The target is a phosphoesterase from Myxococcales, or possibly one domain of it. Its binding site is built mostly from loops and mixes histidines and arginines with polar and hydrophobic side chains.

Target sequence: MRVGLVSDTHGLVDPRLPEVLEGADLVLHAGDIVKPEILAVLREIAPVKAVRGNNDEGLPALARLPETAVVEVGALTLLLVHDLGARERPKLPARPLLARHRPELVVHGHSHRPGAARVGGTLFVNPGSAGPRRFSLPRTAAILEVRGRAVRVTFFDLSREAPAPFGDPIEAAL

The starting design is an 82-residue minibinder: GRSREELKREALEAYERAKREAETAQRDMEPLEARFKEFSASADPESRARAQEELQRRRDRAIDILDRYERNRRRAEMVMAA

The predicted pose of the binder on its target:
Amino acid sequence: MRVGLVSDTHGLVDPRLPEVLEGADLVLHAGDIVKPEILAVLREIAPVKAVRGNNDEGLPALARLPETAVVEVGALTLLLVHDLGARERPKLPARPLLARHRPELVVHGHSHRPGAARVGGTLFVNPGSAGPRRFSLPRTAAILEVRGRAVRVTFFDLSREAPAPFGDPIEAAL
Amino acid sequence: GRSREELKREALEAYERAKREAETAQRDMEPLEARFKEFSASADPESRARAQEELQRRRDRAIDILDRYERNRRRAEMVMAA
Repeated sequence: MRVGLVSDTHGLVDPRLPEVLEGADLVLHAGDIVKPEILAVLREIAPVKAVRGNNDEGLPALARLPETAVVEVGALTLLLVHDLGARERPKLPARPLLARHRPELVVHGHSHRPGAARVGGTLFVNPGSAGPRRFSLPRTAAILEVRGRAVRVTFFDLSREAPAPFGDPIEAAL
Repeated sequence: GRSREELKREALEAYERAKREAETAQRDMEPLEARFKEFSASADPESRARAQEELQRRRDRAIDILDRYERNRRRAEMVMAA
């Protein structure tokens, strides 16, 4: 199963996203959408699940989006949330959902920092921001591939004319 | 409730405050990143890791400030258009 991971678009529809997300079975948006146009573009690629970020509050077009989503990805359970806080000590609403659902995967945004790390039995993934650049942080999106309980996360740099791999893929058996 | 003019004035004031804070955060972040790069060039791995963690905490704070500016800008635009 191939899952596109996008976050923190902040009203931008980056033209490189369709190439990165090609062949996705599902696209997840981890919040700070700001303009619903990105969701429409993503839906042309695959079914979309999205959550609200802190910059989406009070926007009527995004009012129906949940704060969190629990998604089944193959045999694995994924929690989607915008502002996780610390991976070792998550904020509300994530903390009780982690205890209740015990997901193997957590996808989150907010910090604009791409990366993945395993904490306990859970792989935490931030796809980074596909929106306007913030400081020296890269602009990125990611692909999550799931085969049984094996996962692979690949990040893509969006700052160049064509998207390019960003760092090495991260692999885990969950 | 508050008059339309009072709402517009309050939104503009909040926007201007948030804008100044965002400009300061952006300005302060640039030399901090430069200092981290210089320090990391010769630091041992443990010292580099601690400095990277501090840089990330400062970036997280600055991102929150930029998010607040974005929200206040959008609110001001909506109030001015009404």

Two binder helices face the site. The first meets target Phe135 and Ser136, while the second runs from target Arg113 past Arg134 to Asn55 and Leu59. All structures and binding effects described here are computed rather than measured. Each candidate edits the best binder so far, called the reference, and is compared with it.

## Candidate 1: Leu66

Provided aspartate stands in place of Leu66, the binder's predicted hold on the target stays about the same. This second-helix leucine rests against target Arg134 and Phe135. Aspartate keeps both contacts and adds a salt bridge to Arg134, whose benefit may be offset by the cost of partly burying a charge. The edit is not kept.

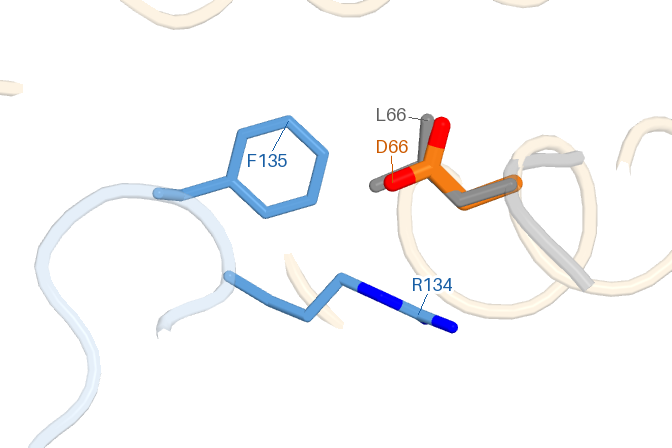
Aspartate (orange) in place of binder Leu66 (gray), with target Arg134 and Phe135 in blue. These views use one predicted model apiece and draw its polar contacts as dashes; some don't hold up in repeat predictions, and the text doesn't count them.

## Candidate 2: Glu33

Binding is evaluated for lysine in place of Glu33, which is predicted to weaken it. Both side chains hydrogen-bond from the first helix to target Ser136, so the contacts do not explain the loss. A positive charge may be unwelcome near a loop that carries target Arg134.

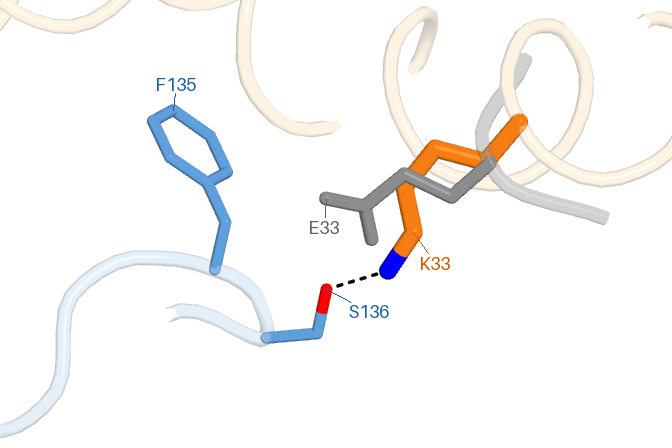
Lysine in place of binder Glu33, with target Phe135 and Ser136.

## Candidate 3: Asp60 and Glu70

Here glutamine in place of Asp60 is evaluated with serine in place of Glu70, and the result is predicted to bind about as tightly as the reference. On the second helix, position 60 trades a salt bridge with target Arg113 for a hydrogen bond to His110 and packing against Ser111. Ser70 gives up target His10 and Arg134 and only grazes Asn55, while binder Gln56 loses its hydrogen bond to Arg113. Gains and losses may cancel, and neither edit is kept.

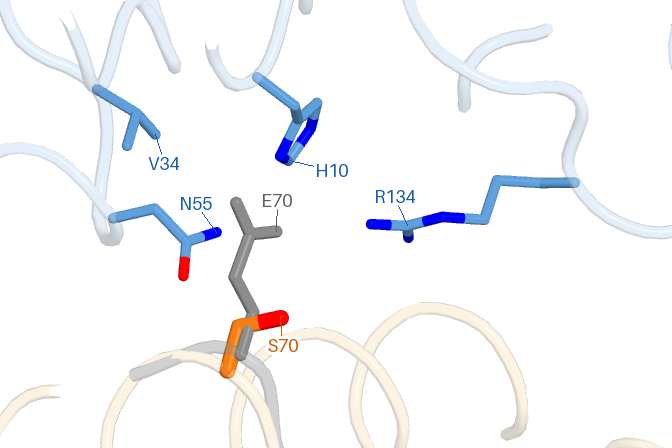
Serine in place of binder Glu70, with target His10, Val34, Asn55 and Arg134.

## Candidate 4: Arg59 and Glu70

With lysine in place of Arg59 and aspartate in place of Glu70, the binder ranks far below the reference in predicted binding. Lys59, on the second helix, retains the hydrogen bond to target Ser136 but no longer lies against Leu137. Asp70 keeps the salt bridge to target Arg134 but loses His10. Shorter reach could explain both lost contacts, though the effects of the two edits cannot be separated.

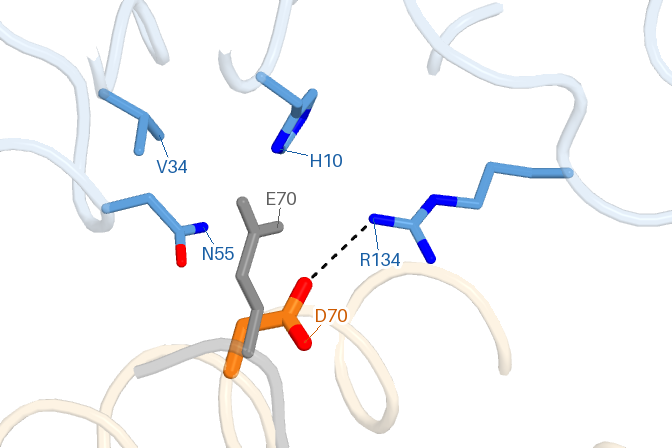
Aspartate in place of binder Glu70, with target His10, Val34, Asn55 and Arg134.

## Candidate 5: Glu70

With glutamine in place of Glu70, the computed affinity moves downward. The amide hydrogen-bonds to target His10 and Arg134, but lacks the glutamate's salt bridge and its packing against the histidine. Either loss may matter, and new contacts between binder Arg74 and target Asn55 apparently do not compensate.

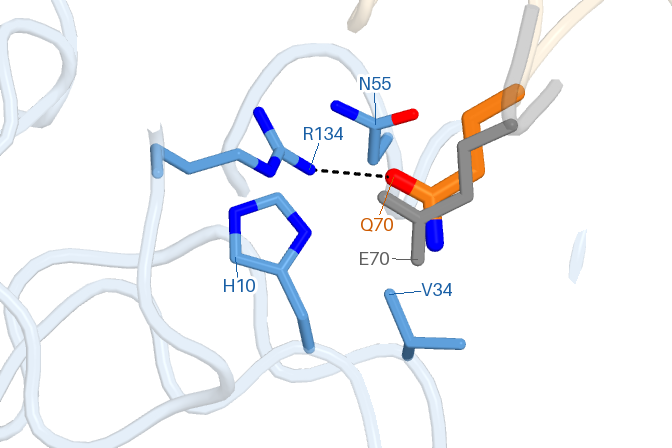
Glutamine in place of binder Glu70, with target His10, Val34, Asn55 and Arg134.

## Candidate 6: Glu70 and Arg71

Given aspartate in place of Glu70 and alanine in place of Arg71, the binder's hold is predicted to loosen. Asp70 again pairs with target Arg134 without reaching His10. Next door, Ala71 scarcely meets target Asn55, against which the long arginine lies in the reference. Either shortened side chain could be responsible.

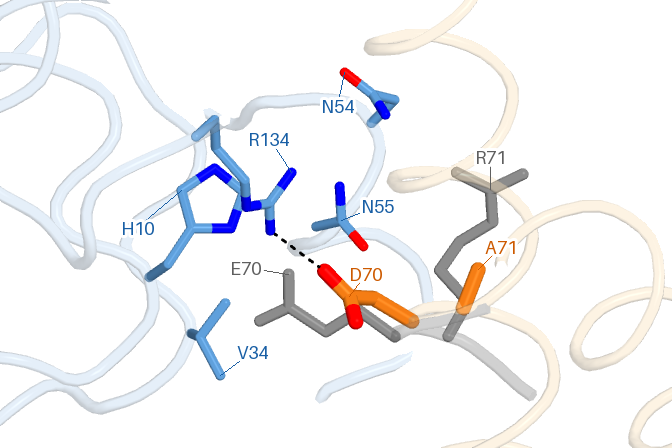
Aspartate and alanine in place of binder Glu70 and Arg71, with target His10, Asn54, Asn55 and Arg134.

## Candidate 7: Glu33 and Ala62

Binding is evaluated for lysine in place of Glu33 and glutamate in place of Ala62, which together are predicted to hurt it severely. In the reference, Glu33 bonds to target Ser136 and the second-helix Ala62 sits against Phe135. The candidate cannot be placed reliably, so its contacts are unknown. Because Lys33 alone costs less, Glu62 probably adds to the damage, perhaps by crowding the aromatic ring with a charged group.

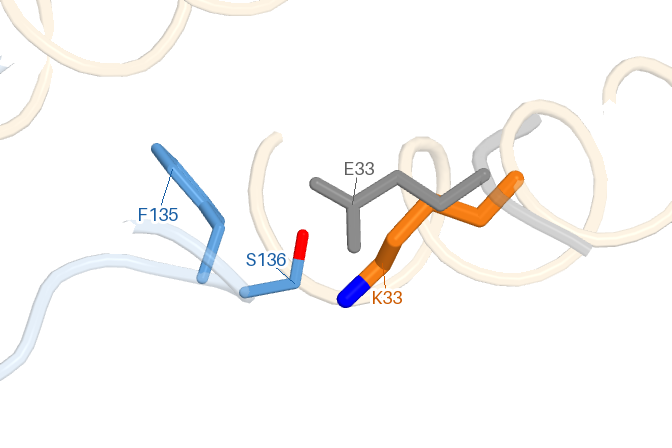
Lysine in place of binder Glu33, laid onto the reference pose, with target Phe135 and Ser136.

## Candidate 8: Arg2 and Glu70

The edits under evaluation are leucine in place of Arg2 and glutamine in place of Glu70, and the modelled binder is looser than the reference. Position 2 lies in a loop and makes no lasting target contact in either form. Gln70 retains only a hydrogen bond to target His10. The outcome resembles that of Gln70 alone, suggesting that Leu2 matters little.

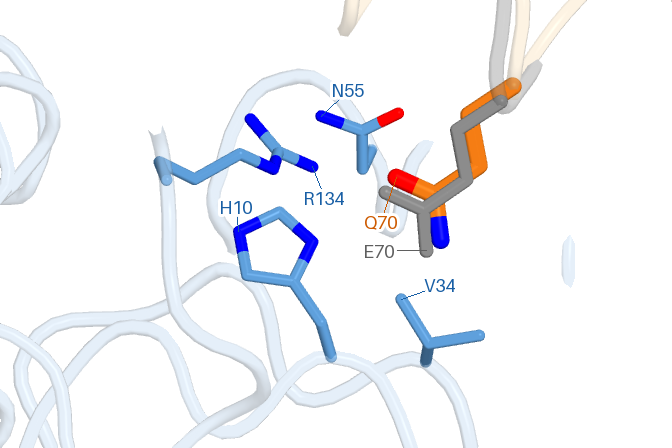
Glutamine in place of binder Glu70, with target His10, Val34, Asn55 and Arg134.

## Candidate 9: Asp64

With serine in place of Asp64, the candidate is expected to rank below the reference as a binder. The aspartate, on the second helix, hydrogen-bonds to target His110, whereas serine finds no stable partner. Its hydroxyl probably sits too close to the backbone to span the gap.

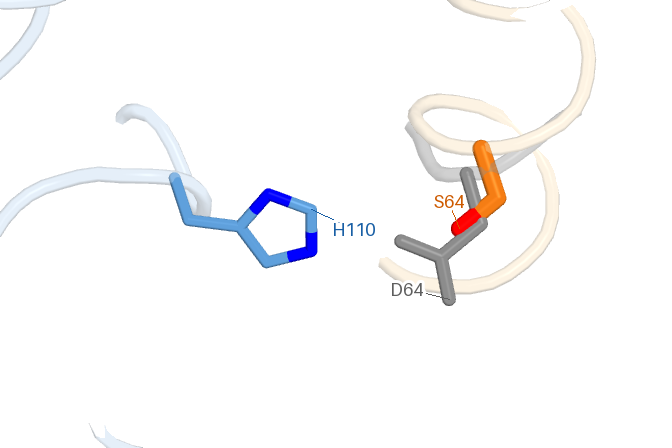
Serine in place of binder Asp64, with target His110.

## Candidate 10: Met29

Under an edit that puts leucine in place of Met29, the predicted affinity falls. Both residues reach from the first helix to target Phe135, although binder Glu70 no longer nestles against target His10. Flexible methionine may fit the phenylalanine ring better than branched leucine, but the contacts do not establish this.

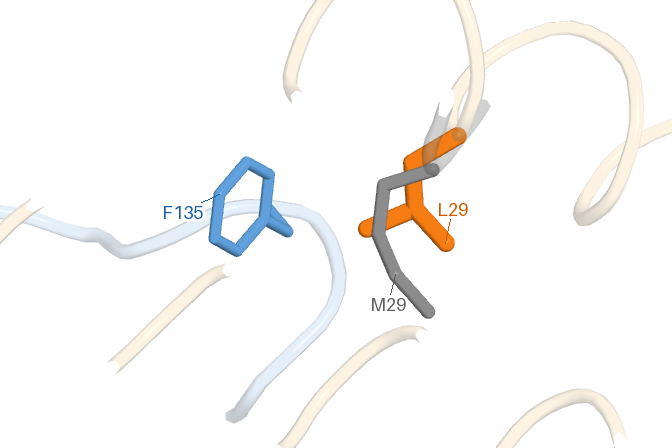
Leucine in place of binder Met29, with target Phe135.

## Candidate 11: Glu33

Provided tryptophan is present in place of Glu33, the modelled hold loosens greatly. The glutamate hydrogen-bonds to target Ser136, while no trustworthy arrangement of the complex emerges for tryptophan. Taken with the lysine result, this suggests that the position suits an acidic group of moderate size.

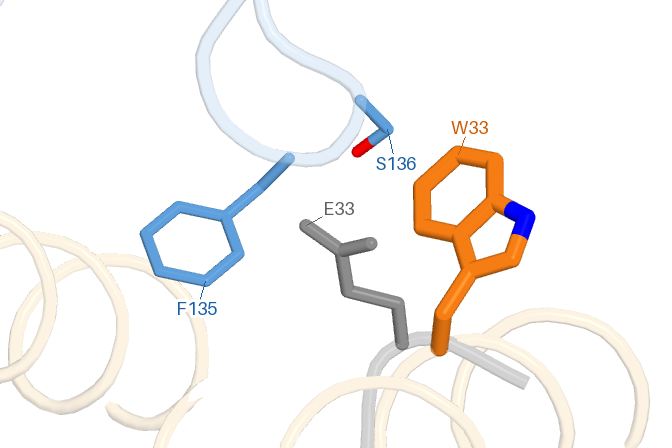
Tryptophan in place of binder Glu33, with target Phe135 and Ser136.

## Candidate 12: Arg74

Binding is evaluated for isoleucine in place of Arg74, which is predicted to help. The arginine, late in the second helix, lies against target Val34 and Leu59 and bonds to the backbone of Asn55. Isoleucine touches only Leu59. Elsewhere, binder Ile63 gains target Leu137, and binder Asp67 swaps its hydrogen bond to Asn55 for one involving backbone. Binder Glu70 gains a bond to Asn55 but loses its salt bridge to target Arg134.

The benefit may come from this resettling or from removing a charge beside hydrophobic residues. This candidate replaces the starting design as the reference.

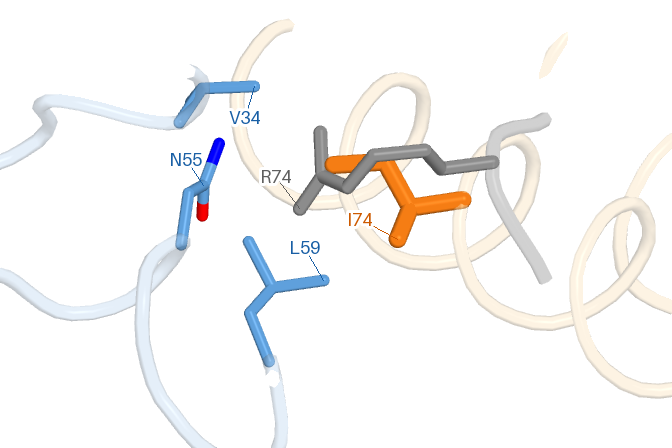
Isoleucine in place of binder Arg74, with target Val34, Asn55 and Leu59.

## Candidate 13: Ala62

It is glycine in place of Ala62 that is evaluated, and the result is predicted to bind more tightly than the reference. Without its methyl group, the position only brushes target Phe135. Binder Asp67 gains a hydrogen bond to target Asn54, while binder Glu70 and Ile74 cease to pack against target Asn55 and Leu59, respectively. These contacts offer no clear explanation, though less bulk beside Phe135 may ease the fit, consistent with the apparent cost of glutamate here. The edit is carried forward.

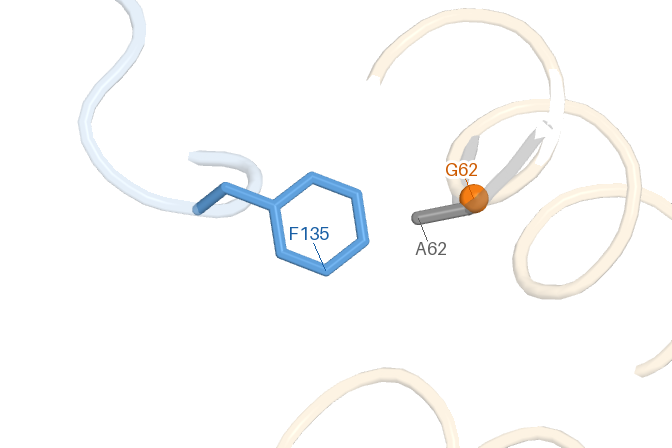
Glycine in place of binder Ala62, with target Phe135.

## Candidate 14: Ile63

With aspartate in place of Ile63, predicted binding ranks far below that of the reference. The isoleucine projects from the second helix among target His112, Arg134, Phe135 and Leu137. Aspartate exchanges all this packing for a salt bridge to Arg134. Binder Arg59, Asp60 and Asp64 also lose their respective bonds to target Ser136, Arg113 and His110, and binder Arg59 and Arg73 approach the like charges of target Arg113 and Lys35. The isoleucine thus seems to be a hydrophobic anchor that holds its polar neighbours in register.

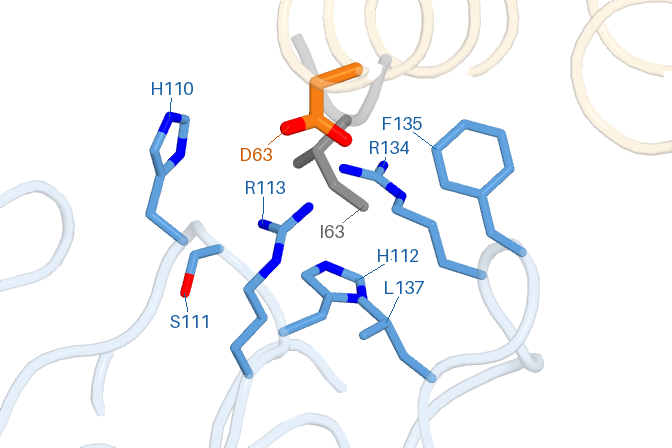
Aspartate in place of binder Ile63, with target residues including His112, Arg134, Phe135 and Leu137.

## Candidate 15: Gln26 and Gln56

Under the pairing of glutamate in place of Gln26 and asparagine in place of Gln56, the computed affinity moves upward. Position 26, on the first helix, still leans on target Phe135, and position 56, on the second, still meets target Arg113. The unchanged contacts do not explain the gain, although added negative charge may suit a site bearing arginines. Neither edit can be credited alone, and both enter the reference.

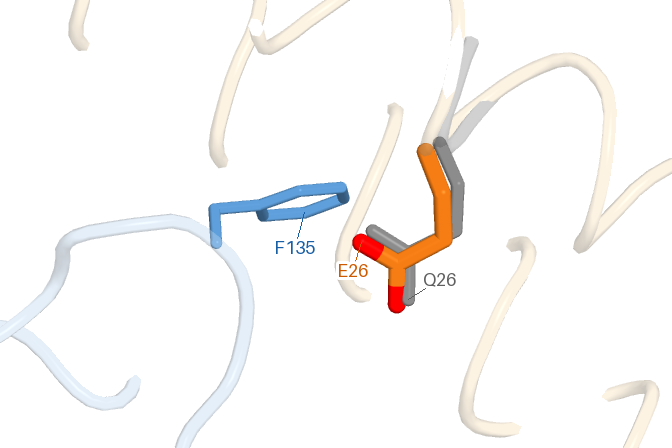
Glutamate in place of binder Gln26, with target Phe135.

## Candidate 16: Glu13

Provided arginine stands in place of Glu13, the binder's hold is expected to remain much the same. Neither residue at this first-helix position engages the target consistently, which probably explains why reversing the charge matters so little. The edit is not kept.

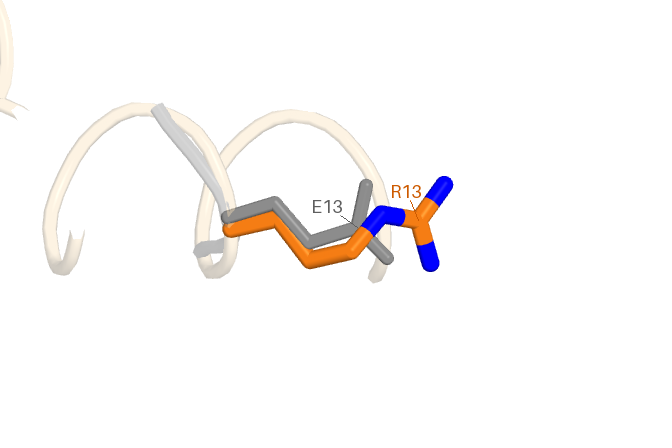
Arginine in place of binder Glu13, with no target residue near enough to be drawn.

## The resulting design

The best design comes from candidate 15 and is predicted to bind far better than the start. It carries Glu26, Asn56, Gly62 and Ile74.

Final sequence: GRSREELKREALEAYERAKREAETAERDMEPLEARFKEFSASADPESRARAQEELNRRRDRGIDILDRYERNRIRAEMVMAA

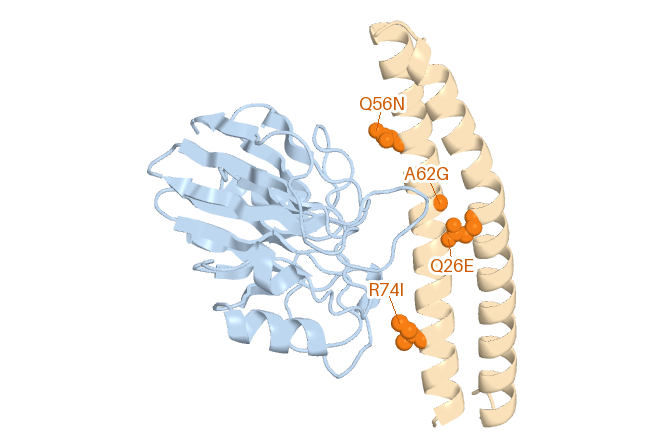
The final complex, with the target in pale blue, the binder in pale orange and side chains that differ from the start as orange spheres.

The predictions favor a binder that packs around the target loop from Arg134 to Leu137. Binder Ile63 is the hydrophobic centre, methionine is preferred to leucine at position 29, and position 62 fares best with glycine. Position 66 accepts either leucine or aspartate.

Around this centre, the favored design has polar side chains long enough to reach their partners. Binder Glu33 and Arg59 meet target Ser136, Asp64 meets target His110, Asp60 meets target Arg113, and Asp67 and Arg71 meet target Asn55. Glutamate at position 70 engages target His10 and outperforms glutamine, although serine is tolerated alongside Gln60. Isoleucine is preferred to arginine at position 74, despite making no steady contact in the final complex, and Glu26 and Asn56 are favored as a pair.

The predictions argue against lysine or tryptophan at position 33, serine at 64, probably glutamate at 62, and aspartate at 63, where a new salt bridge does not make up for lost packing.